# Side-chain changes in a minibinder for a DUF3979 protein

The target was a DUF3979 domain-containing protein from Bacillaceae.

Target sequence: MICFLENTFQIKLEKNEKGDFPIIVTDDGIFSEINLKDKPSTYVKFIINEYDELTIDWYVENENRFSVKSLQVHQMILINDHEENSIQFVLERWQSRMFKIQWKPKLHIEFGLYYEVCDDCD

Starting binder: HVRRLGSVRAEYEDDKFKVILFNEKGEEVKEVVAEIKIEDGIIYFDAGKYLIEIYLEDLRAYERER

Co-folded model of the target and the binder:
């Protein structure tokens, strides 16, 4: 999962002392928290651990206004093109549900239905 | 009166959350300005005329009527 992010967005992600990868998303891009010296007052932070469990925090004016913890991720869909930069997490427990973090053209979070194209789904 | 939605998008702008509601076909049906609260594992976007509730274990959005 982490290597896929690194390759897609051309970044280097750093593991903290707990073995987690803390990642910061801002209007300007996606960064390893360990390497980011100055965070803006509004940003999204997410952590992926070695068990593919996701924690998402949204900070607004340096306050945590949104926090979701311990979501098991089934699949990660990455978009990096001229029109959109985003990460979409397809949730293991909620296969028809997703969390999406987009920072290009604008920073937002989306919660919703993930539609899978599947010829032989139960 | 509860309306089933396909997704809910939130942007923070001008000290408020702009919340966009999409139907199950992915079409935008409403845009509202809301405040966010988190209580007992439920995320609320309260826009006055509409209350959008997101259960962290079950991502549903409800439109309430006044």
């Amino acid at each position: 999962m982490i290597c896929f992010l690194e390759n897609t967005f051309q970044i280097k992600l750093e593991k903290n002392e707990k073995g987690d990868f803390p990642i910061i998303v801002t209007d300007d891009g996606i960064f390893s928290e360990i390497n980011l010296k100055d965070k803006p007052s509004t940003y999204v932070k997410f952590i992926i651990n070695e068990y593919d469990e996701l924690t998402i925090d949204w900070y607004v004016e340096n306050e945590n206004r949104f926090s979701v913890k311990s979501l098991q991720v089934h699949q990660m869909i990455l978009i990096n093109d001229h029109e959109e930069n985003s990460i979409q997490f397809v949730l293991e427990r909620w296969q028809s549900r997703m969390f999406k973090i987009q920072w290009k053209p604008k920073l937002h979070i989306e919660f919703g239905l993930y539609y899978e194209v599947c010829d032989d789904c139960d | 009166h509860v309306r089933r939605l396909g997704s809910v998008r939130a942007e923070y702008e001008d000290d408020k959350f702009k919340v966009i509601l999409f139907n199950e076909k992915g079409e935008e049906v409403k845009e509202v300005v809301a405040e966010i609260k988190i209580e007992d594992g439920i995320i609320y976007f309260d826009a006055g005329k509409y209350l959008i509730e997101i259960y962290l274990e079950d991502l549903r959005a409800y439109e309430r009527e006044r």

All structures and outcomes here were computed, and none was measured experimentally.

## 1. Positions 58, 59 and 61

The first step changed the binder's D to N at position 58, L to E at 59 and A to I at 61. D58 had grazed target W94 and R97, L59 had brushed target R97, F111 and G112, and A61 had no steady partner. So edited, the binder was predicted to bind more strongly, and all three mutations were kept.

Binder E59 lay against target L91, W94, R97 and F111, with a backbone hydrogen bond to R97, while I61 reached target F111. Fuller coverage of this largely nonpolar patch probably helped, though no single mutation could be credited.

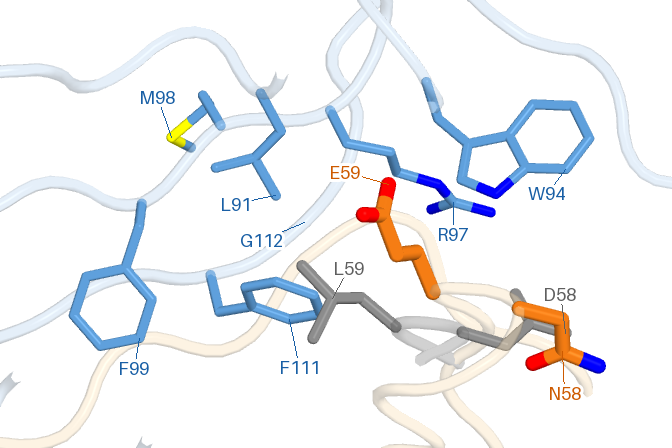
L to E at position 59 and D to N at 58, with old side chains gray, new ones orange, and target residues including W94, R97 and F111 blue. Dashes in these pictures mark polar contacts in a single prediction; the text goes by what most predictions agree on, which may be fewer bonds.

## 2. Positions 4, 9 and 11

R to W at position 4 came with R to S at 9 and E to Q at 11. Binder R4 had sat near the like-charged target R97, while R9 and E11 had flanked target H108 and formed salt bridges with target E110 and K106, respectively. With these mutations, predicted recognition deteriorated sharply. No reliable binding arrangement emerged, so the loss of both bridges was only a possible cause.

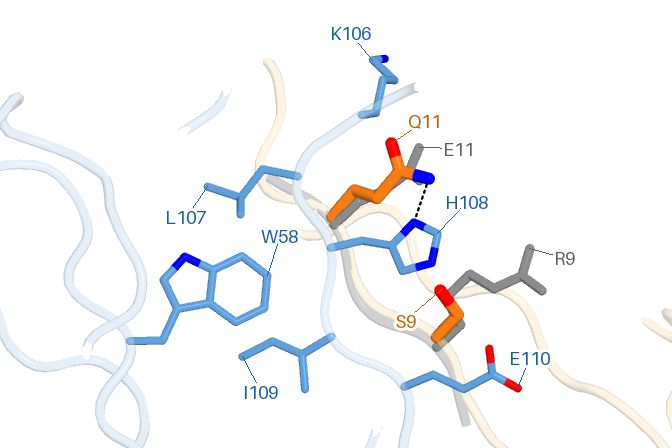
R to S at position 9 and E to Q at 11, with target K106, H108 and E110.

## 3. Positions 11, 12 and 60

Next came E to S at position 11, Y to M at 12 and R to Q at 60. E11 had paired with target K106, Y12 had touched target W58 and V60 and hydrogen-bonded to E61, and R60 had skimmed target R97. Grafting these onto the best design so far greatly loosened its modelled grip.

The binder shifted, with M12 retaining only target W58 and S11 hardly reaching target H108. Losing an aromatic ring and a salt bridge together may have unseated the strand.

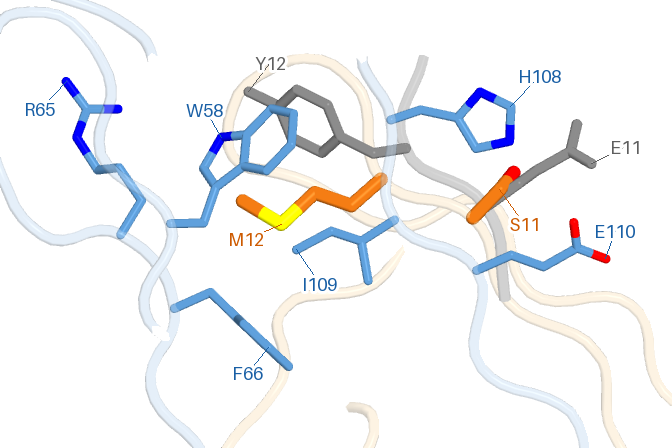
Y to M at position 12 and E to S at 11 near target W58 and H108, with the old binder superposed on the new pose.

## 4. Position 59

E to L at position 59 restored the starting residue, replacing a glutamate that touched target L91, W94, R97 and F111. Carrying it, the binder was predicted to be much weaker than the best design so far. It could not be placed with confidence, so contacts offered no explanation.

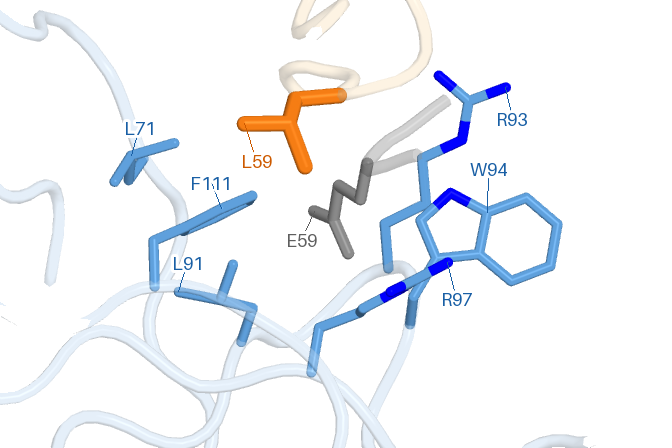
E to L at position 59, laid onto the earlier pose beside target L91, W94, R97 and F111.

## 5. Position 63

E to L at position 63 altered a residue with no lasting target contact. With this mutation, the binder was expected to bind more strongly, and it was carried forward.

L63 also lacked a steady partner, so the effect was presumably indirect. Binder L56 met target F99, I61 met target R97, and binder G6 switched its backbone hydrogen bond from target L113 to R97.

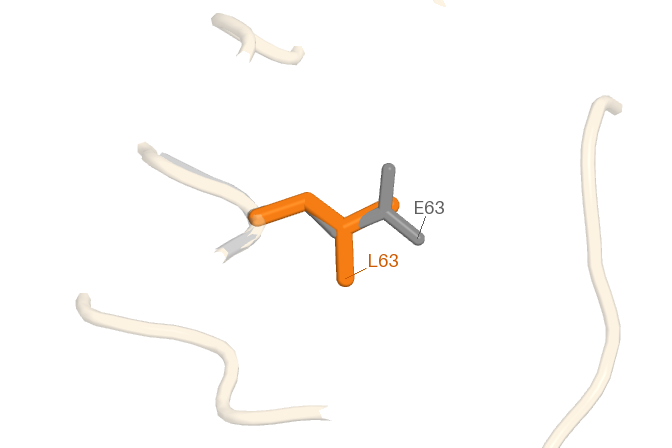
E to L at position 63, with no target residue near enough to draw.

## 6. Positions 43 and 59

I to V at position 43 accompanied E to L at 59. I43 had rested on target F66 and V68, and E59 on target W94 and R97. Predicted recognition continued essentially unaltered, and the pair was not retained.

V43 kept only target F66, and L59 only target R97. The contrast with step 4 suggested that the effect of L59 depended on the surrounding sequence.

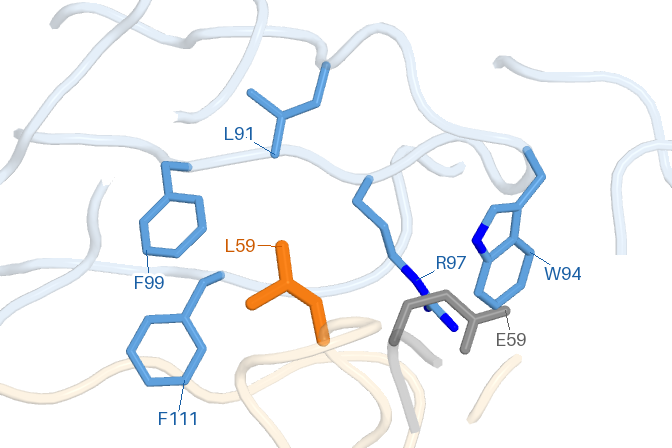
E to L at position 59, with target L91, W94, R97, F99 and F111.

## 7. Position 54

I to V at position 54 shortened a side chain lying against target F111. Grafting it onto the best design so far loosened the computed grip. V54 still reached F111, but the contacts of binder L56 with target F99 and binder I61 with target R97 disappeared, perhaps because neighbouring side chains settled differently.

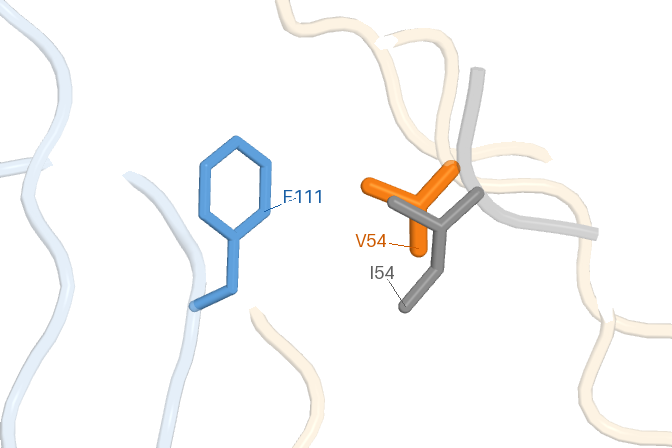
I to V at position 54, beside target F111.

## 8. Positions 8 and 11

V to N at position 8 was combined with E to I at 11. V8 had paired backbone to backbone with target F111, and E11 had engaged target K106 and H108. Carrying both, the binder was modelled as far weaker than the best design so far.

It adopted a different pose, with N8 hydrogen-bonded to the backbone of target L113 and I11 against target E110. Asparagine suits strands less well than valine and may have disturbed the pairing, but its effect was not isolated.

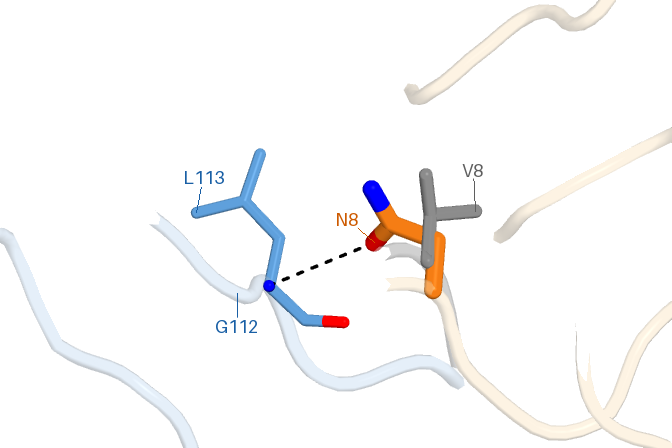
V to N at position 8 near target G112 and L113, with the old binder superposed on the new pose.

## 9. Position 35

E to D at position 35 shortened the salt-bridge partner of target R65. Edited this way, the binder was predicted to bind about as strongly, and E35 stayed. D35 preserved the bridge, probably because the flexible arginine could reach either acid.

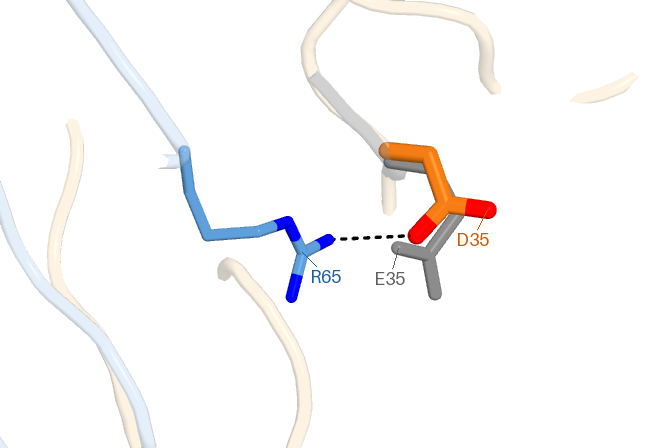
E to D at position 35, beside target R65.

## 10. Positions 9, 11 and 59

This step combined R to K at position 9, E to F at 11 and E to L at 59. R9 and E11 had bridged to target E110 and K106, while E59 had touched target W94 and R97. Once these were made, computed recognition remained much the same, and none was kept.

Binder K9 and F11 preserved the packing without the salt bridges, and L59 met target L91 and R97. The bridges thus seemed dispensable here, where sizeable side chains still covered the surface.

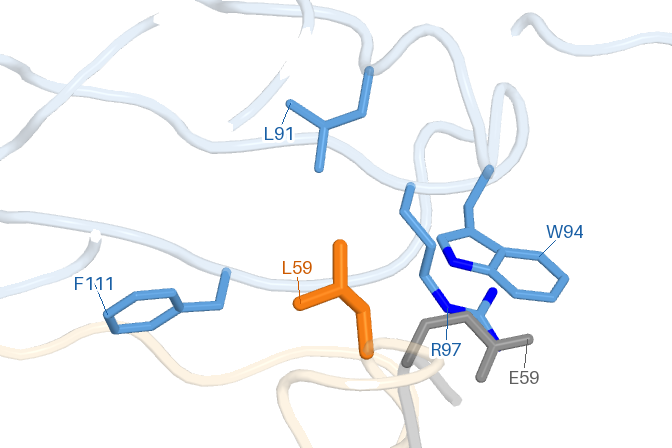
E to L at position 59, with target L91, W94, R97 and F111.

## 11. Position 12

Y to R at position 12 replaced a residue that touched target V60 and hydrogen-bonded to target E61. Added to the best design so far, it loosened the predicted grip.

The pose moved, and R12 bonded to the backbones of target K37 and L107. A positive charge probably suited neither the nonpolar V60 nor the nearby R65 of the target.

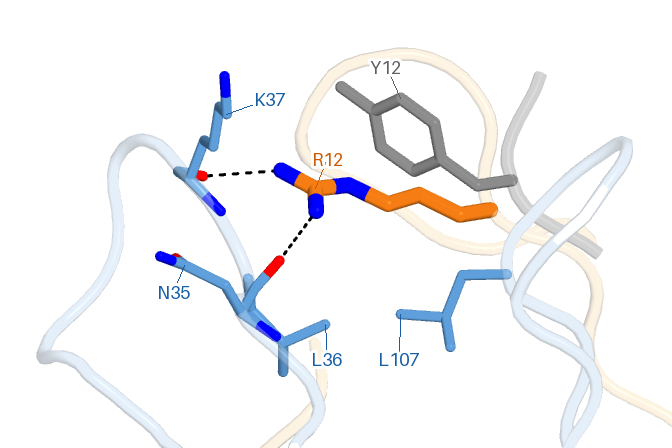
Y to R at position 12 near target K37 and L107, with the old binder superposed on the new pose.

## 12. Positions 10 and 59

A to L at position 10 came with E to L at 59. A10 had offered only a backbone hydrogen bond to target I109, while E59 had lain against target W94 and R97. Carrying both, the binder was predicted to be stronger and became the best design so far.

L10 kept that bond and reached target W58 and F66, while L59 contacted target L91, W94, R97 and F99. Leucine plausibly filled a hydrophobic space that alanine had left open, although the two contributions were not separated.

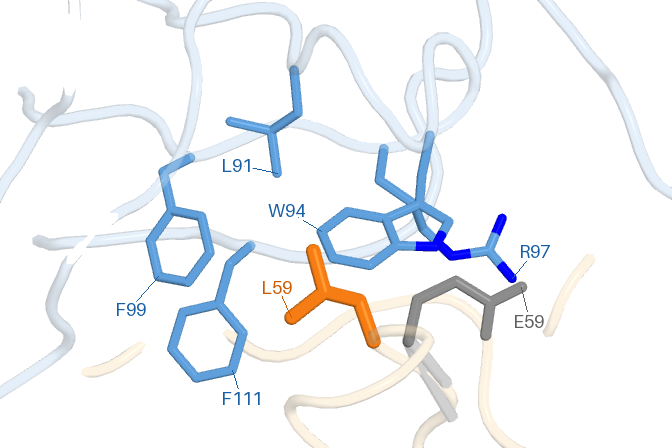
E to L at position 59, among target L91, W94, R97, F99 and F111.

## 13. Positions 10 and 60

L to K at position 10 was paired with R to S at 60. L10 had nestled against target W58 and F66, and R60 had sat near the positive target R97. So changed, the binder was expected to bind far less strongly. No dependable pose was found, but burying a charge between aromatic rings could have outweighed any relief of repulsion.

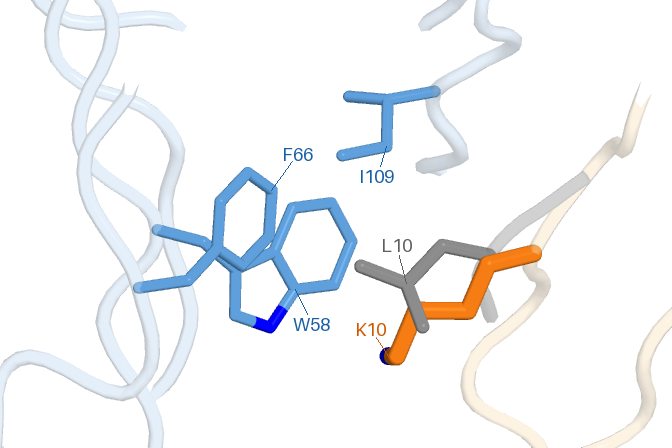
L to K at position 10, with target W58, F66 and I109.

## 14. Position 12

Y to F at position 12 removed the hydroxyl from a ring touching target T42, W58 and V60. Modelled recognition continued about as before, and tyrosine stayed. F12 held the same partners, suggesting that the ring mattered more than its hydroxyl.

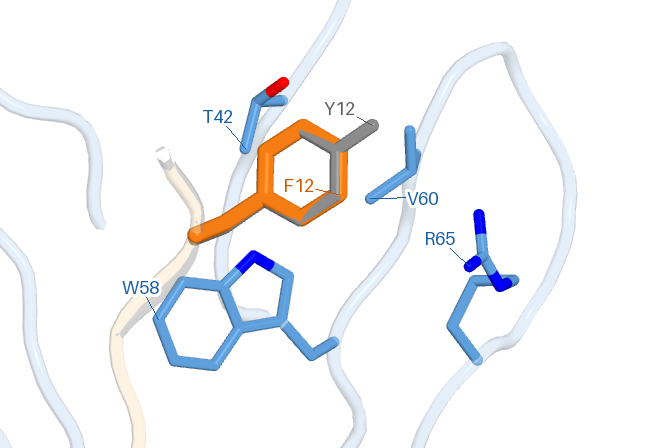
Y to F at position 12, with target T42, W58, V60 and R65.

## 15. Positions 12 and 35

Y to R at position 12 was joined by E to F at 35. Y12 had covered target T42, W58 and V60, and E35 had paired with target R65. Grafting both onto the best design so far markedly loosened its predicted grip.

R12 retained only target T42, F35 found no steady partner, and binder E13 lost its bridge to target K106. Lost aromatic packing and lost charge pairing probably both contributed.

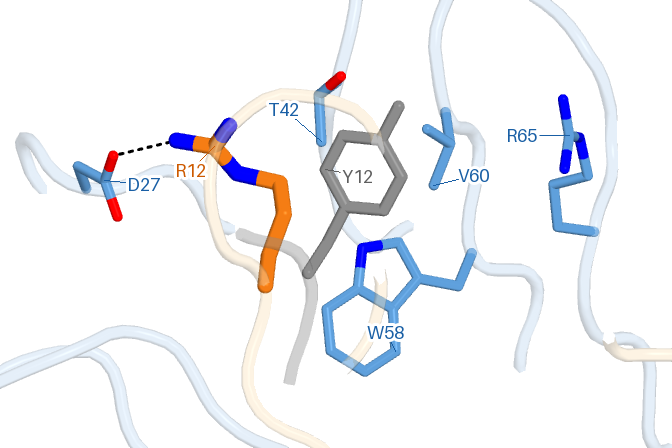
Y to R at position 12, with target T42, W58, V60 and R65.

## 16. Positions 54 and 57

I to V at position 54 accompanied E to K at 57. I54 had leaned on target F111, while E57, in a loop, had grazed target R93 and W94. Carrying the pair, the binder was computed to be stronger than the best design so far, and both were kept.

The contacts were unchanged and did not explain the gain. Valine alone had fared worse in step 7, so the lysine or the intervening mutations may have made the difference.

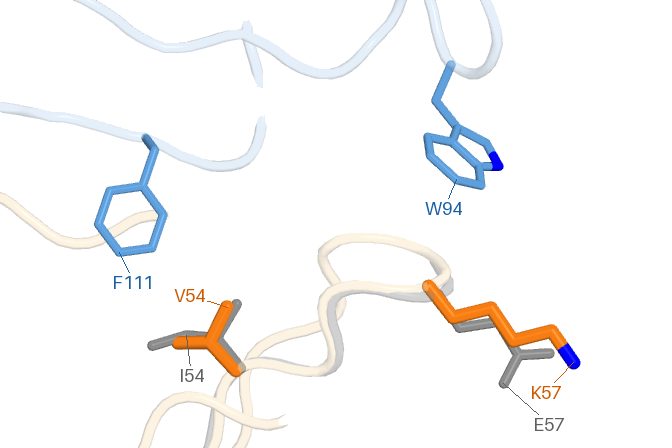
E to K at position 57 and I to V at 54, with target W94 and F111.

## What the target favored

The best design overall came from step 16 and was predicted to bind far better than the start. It carried L10, V54, K57, N58, I61 and L63, with position 59 back at leucine.

Final binder: HVRRLGSVRLEYEDDKFKVILFNEKGEEVKEVVAEIKIEDGIIYFDAGKYLIEVYLKNLRIYLRER

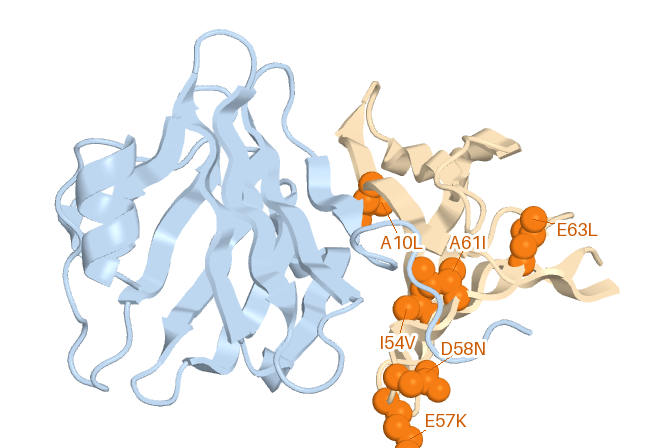
The final complex, with the target pale blue, the binder pale orange and side chains differing from the start as orange spheres.

The predictions favored a binder strand whose positions 6, 8 and 10 paired with the backbone of target L113, F111 and I109. They favored valine at 8, leucine at 10 against target W58 and F66, and an aromatic ring at 12 over target T42, W58 and V60. Positions 9 and 11 tolerated changes that preserved their packing, and either acid at 35 suited target R65.

Nonpolar side chains at binder 54 and 61 covered target F111, while position 59 faced target L91 and R97, its preference for leucine or glutamate depending on context. The predictions disfavored arginine at 12, along with combinations that put lysine at 10, asparagine at 8 or methionine at 12, or neutral polar residues at both 9 and 11.